The target was a protein from Erysipelotrichaceae containing a ribosomal protein L7Ae/L30e/S12e/Gadd45 domain. Its site comprised a β-strand, the helices beside it and a loop leading into the C-terminal tail. The binder was a nanobody (VHH) of 123 residues. All structures and binding outcomes described here were computational predictions, and none was measured experimentally.

Target sequence: MQDKVVNSIQMAIRAGKTIRGEGLIPSIINGSSKLVIYTSTIGNNSKKKILNKSKTAGIPAFELDELRFNSISNKAASAYGITDQGFAASLIEKLTSDKSTSADFNLSADTEKK

Starting nanobody: QVQLQESGGGLVQAGDSLRLSCAASGRTSGIVLMGWFRQAPGKEREFVAASALSTYYADSVKGRFTISRNNAKNTVYLQMNSLKPEDTAVYYCVAARFFSRDSVPDPEFYQYWGQGTQVTVSS

Predicted complex (target, then binder):
Amino acid sequence: MQDKVVNSIQMAIRAGKTIRGEGLIPSIINGSSKLVIYTSTIGNNSKKKILNKSKTAGIPAFELDELRFNSISNKAASAYGITDQGFAASLIEKLTSDKSTSADFNLSADTEKK
Amino acid sequence: QVQLQESGGGLVQAGDSLRLSCAASGRTSGIVLMGWFRQAPGKEREFVAASALSTYYADSVKGRFTISRNNAKNTVYLQMNSLKPEDTAVYYCVAARFFSRDSVPDPEFYQYWGQGTQVTVSS
């Protein structure tokens, strides 16, 4: 099964509907970003800033595991803002859909709380 | 402006099964994490299970409980098998617009809470 989440982000990048780097936090504050995707290895300061600003702006933010996040692009990035509502809605659906039980089972075994 | 409504609680015998449902209404389009906490009398709220891209379970319920989600109905389910008296609690549906793996078991991470449904397991 292809990675529908990664593919959707890649399509948003090709369509010019993402923002990253220095423009990301301003895009959250001004409402241009509709969804934020960040890597699981993002620095704590950046994660805190993204979550706080996203909460204030009322937009969702989602942590994606590093392996999948790194497959999005060869360029270095720690987070993407999705700036199109249609792409954001479609991506949220993929992030929350029922999944294959074998993949979910393996992740559950590795991800239980402390 | 998200409302969560639980259903499916009740009184059962040890070894029985129950299925809890939680329907979300209101501005649900940005909810990326839904799950369940529980609270027994005199105890703190305890993480049970959550669903986002993956599913997460507390050690005490792993293998017995299964969380699933129907996005078309904005509903999350908790299938509870092999129930024990220790599972007796009020079960709360929870949701958030944020997902972070290390915050899943933290009750303060969740923005929306249902009113709870009582599950009682007698021996």

Residues were numbered sequentially along each chain, without an antibody numbering scheme. In the starting model, the nanobody's CDR3 formed backbone hydrogen bonds with target strand residues A61 and E63, all three CDRs touched target F62, and the framework met target T96. Each mutant carried one replacement and was compared with the incumbent, the best design at that point, which was initially the starting nanobody.

The replacement A52I, in CDR2, made the modelled interface deteriorate sharply. Alanine had rested against target F62, with its backbone hydrogen-bonded to target K99. The mutant could not be placed reliably, possibly because a branched side chain needed more room than was available.

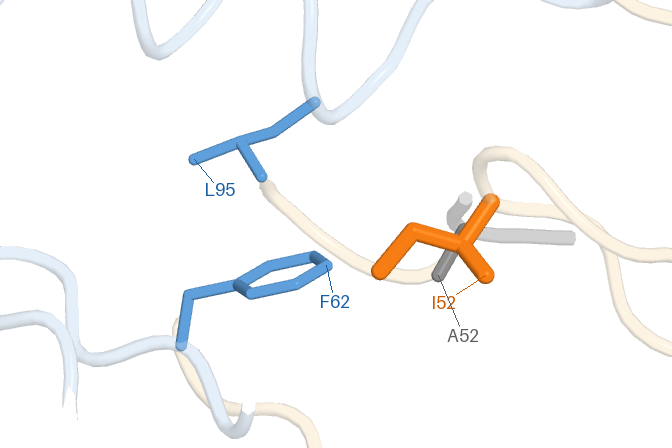
A52I near target F62 and L95, with the old side chain in gray, the new one in orange and target residues in blue. Throughout, dashed lines are the polar contacts of just the one model drawn; the description keeps to bonds found in a majority of the models.

With L53F, also in CDR2, the modelled interface deteriorated severely. Leucine had contacted target F62 and L95 and shared a backbone hydrogen bond with the latter. No dependable binding mode emerged with phenylalanine, whose rigid ring may have fitted this space poorly.

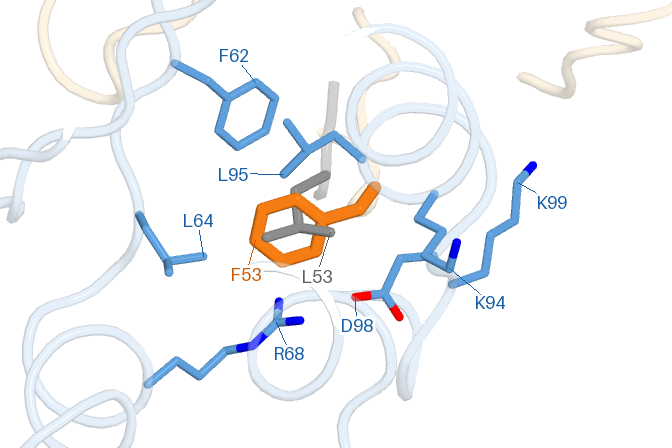
L53F with target residues including F62, R68 and L95.

The CDR2 mutant Y57N showed a large deterioration of the modelled interface. Tyrosine had only grazed S108 in the target's tail, yet asparagine left the nanobody's placement uncertain. So marginal a contact did not explain the loss.

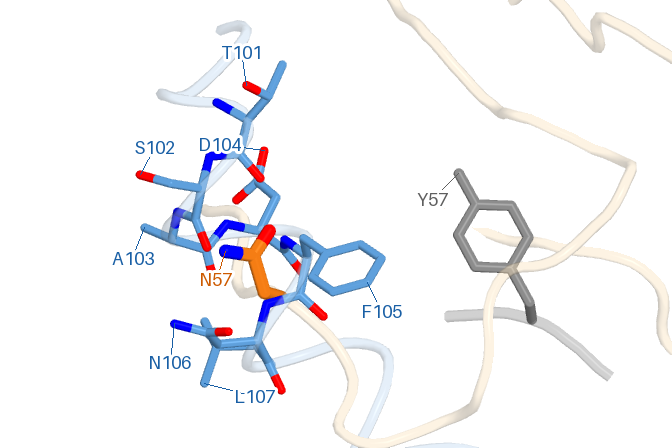
Y57N, superimposed on the incumbent's pose, beside target residues T101 to L107.

In CDR3, F98G caused the modelled interface to deteriorate greatly. The ring had lain against L51, S54 and K55 of a target helix and A61 of the strand. Glycine gave no trustworthy complex, probably because it removed this packing and made the loop more flexible.

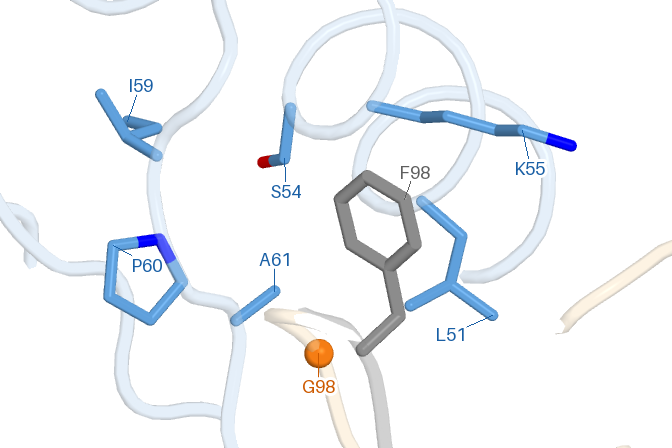
F98G with target residues including L51, S54, K55 and A61.

At the adjacent position, F99I produced a steep deterioration of the modelled interface. Phenylalanine had leaned on target F62 and E63, while its backbone formed hydrogen bonds with target Y38, A61 and E63. The mutant's orientation was unresolved, suggesting that a hydrophobic but β-branched residue could not stand in for the flat ring.

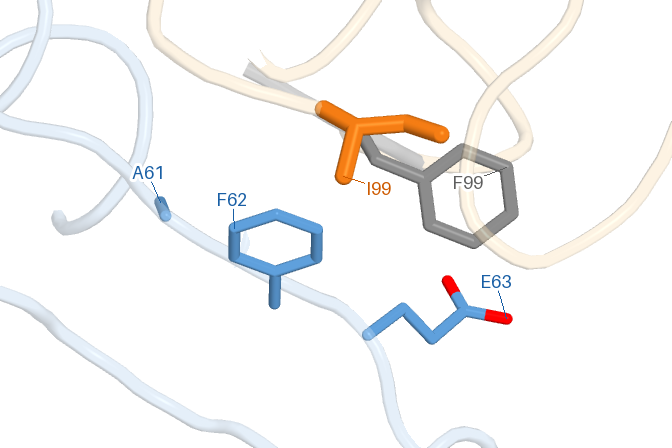
F99I beside target A61, F62 and E63.

When V32Y was introduced into CDR1, the modelled interface deteriorated drastically. Valine had nestled against target F62 and I92. Tyrosine, which yielded no reliable placement, was probably too large for that hydrophobic patch.

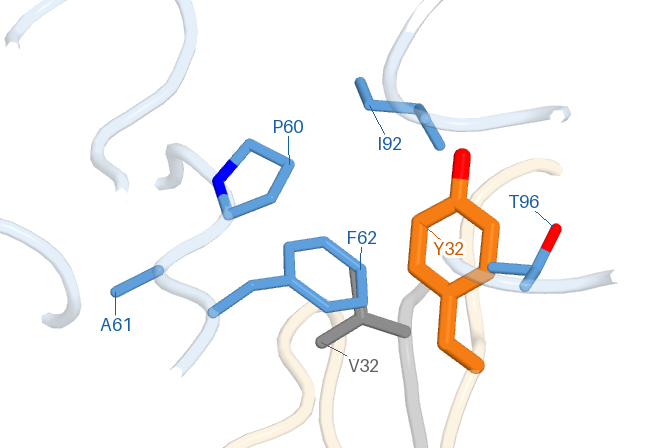
V32Y with target residues including F62, I92 and T96.

S29G, in CDR1, left the modelled interface essentially unchanged. Neither serine nor glycine made a lasting contact with the target, so the hydroxyl appeared dispensable. The incumbent was retained.

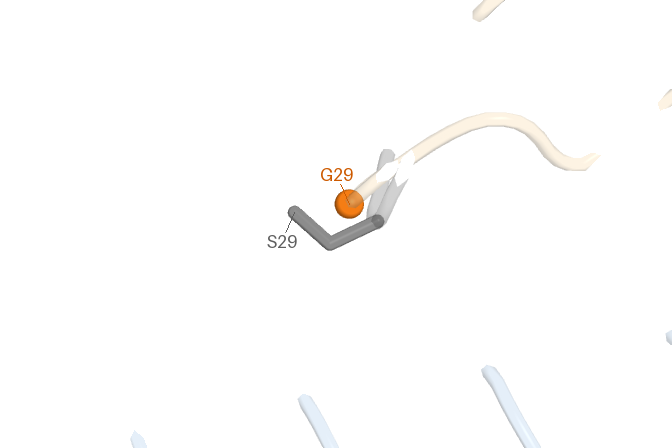
S29G, with no target residue near enough to be drawn.

For the CDR1 mutant I31Y, the modelled interface deteriorated heavily. Isoleucine had only brushed target I92 and T96, and the mutant could not be positioned with confidence. Those light contacts offered little explanation, although the larger ring might have disturbed the loop.

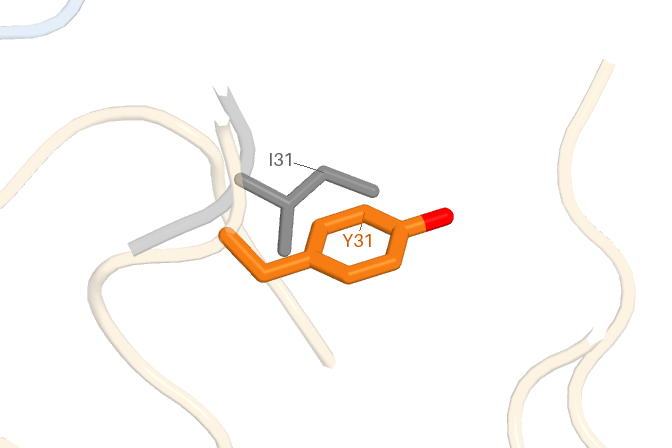
I31Y, with no target residue within drawing distance.

G30R, in the same loop, led to a major deterioration of the modelled interface. Glycine had lightly touched target P60 and I92, whereas arginine lay against P60 and hydrogen-bonded to the backbone of target G58. The added contacts did not account for the result; the loop may have depended on glycine's small size or backbone freedom.

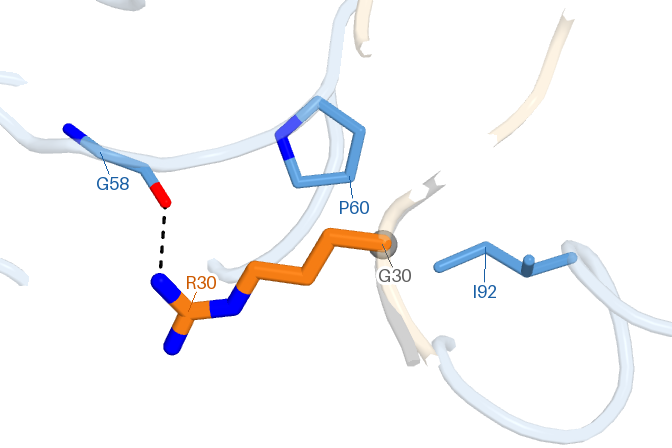
G30R beside target G58, P60 and I92.

After the CDR3 replacement P105S, the modelled interface stayed about the same. Proline had no persistent partner, while serine touched A109 in the target's tail. This contact brought no evident benefit, and the starting nanobody remained the incumbent.

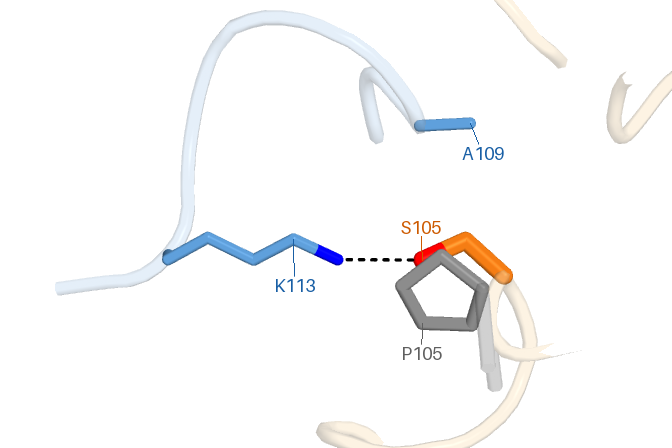
P105S near target A109 and K113.

With S29F, in CDR1, the modelled interface improved. Where serine had made no lasting contact, phenylalanine settled against Q85, A89 and I92, on successive turns of a target helix. Since glycine here had been neutral, the gain probably came from burying the ring against the helix rather than from losing the hydroxyl. This mutant became the incumbent, and F29 was carried forward.

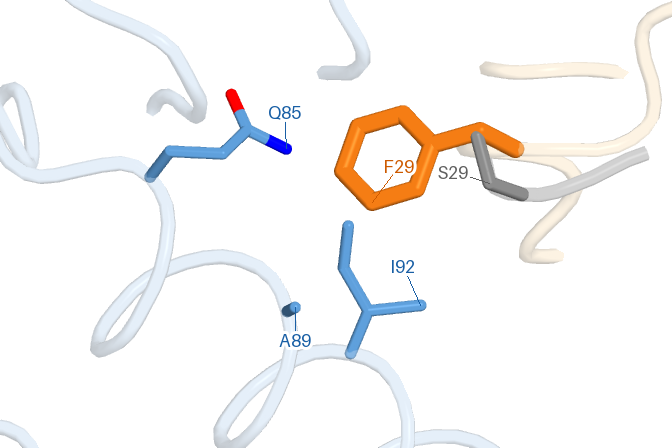
S29F beside target Q85, A89 and I92.

On this background, the CDR3 replacement P105R made the modelled interface deteriorate. Neither proline nor arginine engaged the target consistently, so contacts did not explain the change. The earlier tolerance of serine suggested that arginine's bulk or charge mattered more than the loss of proline.

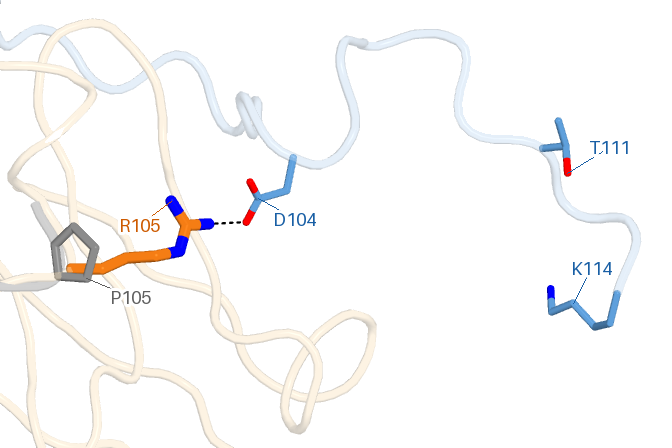
P105R near target D104, T111 and K114.

D59E, in CDR2, had no appreciable effect on the modelled interface. Aspartate had lain near target E112 in the starting model but had no regular partner in the incumbent. Glutamate kept the charge and merely skimmed target N106 as the nanobody shifted position. It was not adopted.

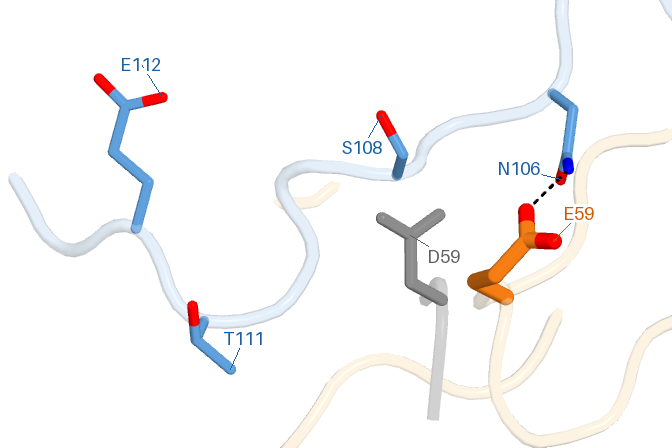
D59E with target N106, S108, T111 and E112.

The modelled interface of the CDR2 mutant Y56I deteriorated. The nanobody moved on the target, although neither tyrosine nor isoleucine held a stable contact with it. An indirect effect on loop shape was possible, but the contacts revealed no cause.

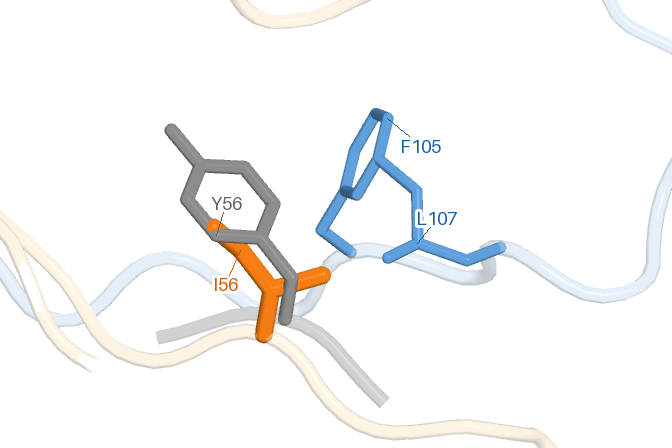
Y56I near target F105 and L107.

S51P, also in CDR2, brought a deterioration of the modelled interface. Neither residue contacted the target consistently, but the binding orientation changed: nanobody A52 lost its packing against target F62, and nanobody L53 lost its backbone hydrogen bond with target L95. Proline's constrained backbone probably displaced these neighbours.

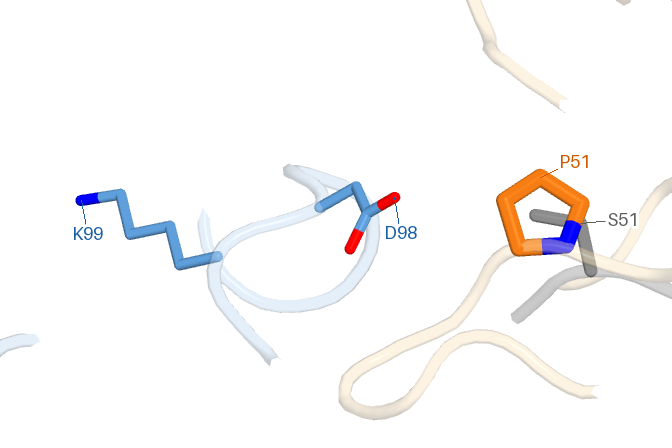
S51P near target D98 and K99.

When L53E was introduced into CDR2, the modelled interface improved. Glutamate gave up leucine's contact with target F62 but kept the packing and backbone hydrogen bond with target L95. In a shifted pose, it also formed a salt bridge with target R68, and its backbone hydrogen-bonded to target K99. Its methylene groups plausibly preserved some hydrophobic contact while its carboxylate supplied a charge pairing unavailable to leucine or phenylalanine. S29F/L53E became the incumbent.

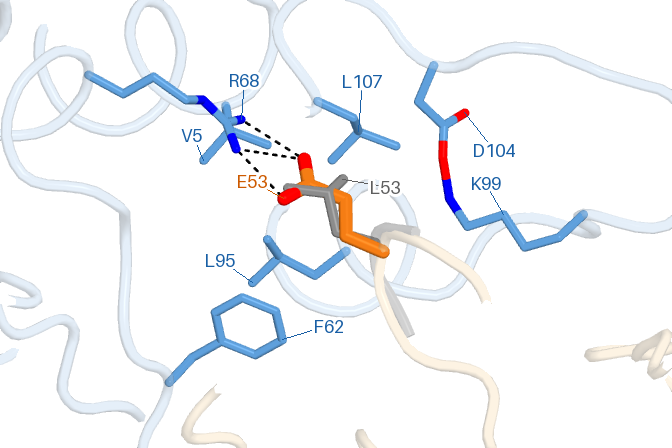
L53E with target residues including F62, R68, L95 and K99.

With the CDR3 replacement R97S, the modelled interface deteriorated. Serine retained both the contact with target P60 and the backbone hydrogen bond with target A61, leaving the loss unexplained by contacts. The longer arginine may have covered more surface or supported the loop.

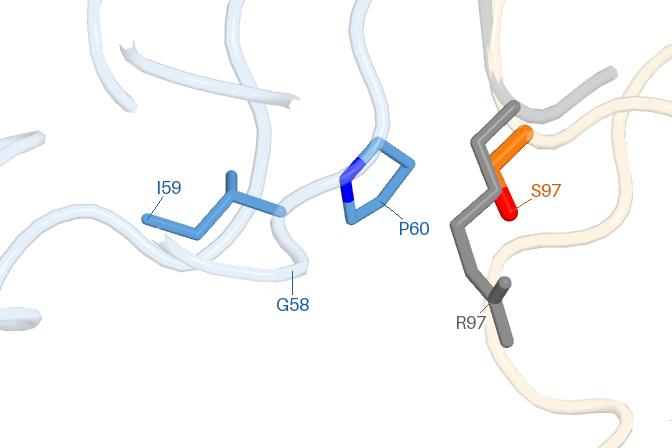
R97S beside target G58, I59 and P60.

E53V, in CDR2, caused the modelled interface to deteriorate sharply. The nanobody shifted, and valine touched target F62 while keeping the backbone hydrogen bond with target L95. However, the salt bridge with target R68, the packing against L95 and the hydrogen bond to target K99 disappeared. Together with the leucine and phenylalanine results, this suggested that the position rewarded reach and negative charge over hydrophobicity alone.

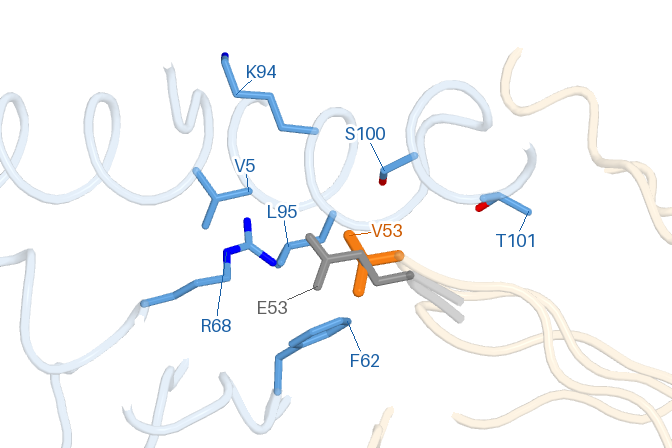
E53V with target residues including F62, R68 and L95.

In the CDR1 mutant V32A, the modelled interface deteriorated severely. Valine had contacted target F62, I92 and T96, of which alanine reached only F62. The complex also rearranged, and nanobody F29 lost its contact with target Q85. Since tyrosine had also fared poorly, this position appeared to need a side chain of intermediate size.

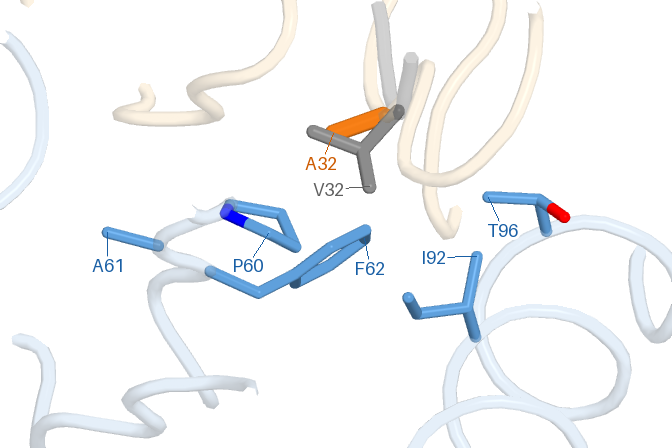
V32A with target residues including F62, I92 and T96.

The best design overall was S29F/L53E. Its modelled interface was greatly improved over that of the starting nanobody and was predicted with confidence.

Final nanobody: QVQLQESGGGLVQAGDSLRLSCAASGRTFGIVLMGWFRQAPGKEREFVAASAESTYYADSVKGRFTISRNNAKNTVYLQMNSLKPEDTAVYYCVAARFFSRDSVPDPEFYQYWGQGTQVTVSS

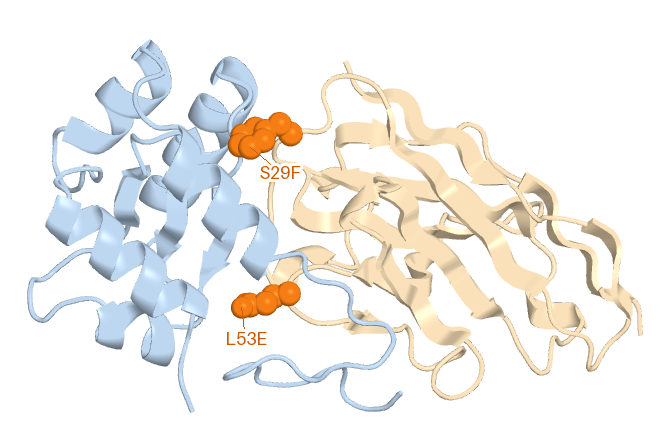
The whole final complex, with the target in pale blue, the nanobody in pale orange and the side chains introduced by S29F/L53E as orange spheres.

Against this target, the predictions favored a binder that paired its CDR3 backbone, through R97, F99 and R101, with the target strand at A61 and E63. Aromatic rings were preferred at binder positions 98, against the target helix bearing L51, and 99, against target F62 and E63. In CDR1, the models favored a compact hydrophobic valine at 32, beside target F62 and I92, and phenylalanine at 29, along the target helix bearing A89. In CDR2, they favored a small residue at 52 and glutamate at 53, within reach of target R68. Binder S100 hydrogen-bonded to target K47 and E63, and binder N71 to target T96, although neither position was varied.

The predictions disfavored extra bulk at binder positions 30, 31 and 52, a much larger or smaller residue at 32, phenylalanine or valine at 53, proline at 51, and loss of the rings at 98 and 99. They also argued for keeping binder Y56, Y57 and R97 and avoiding arginine at 105, even though direct contacts did not explain those preferences.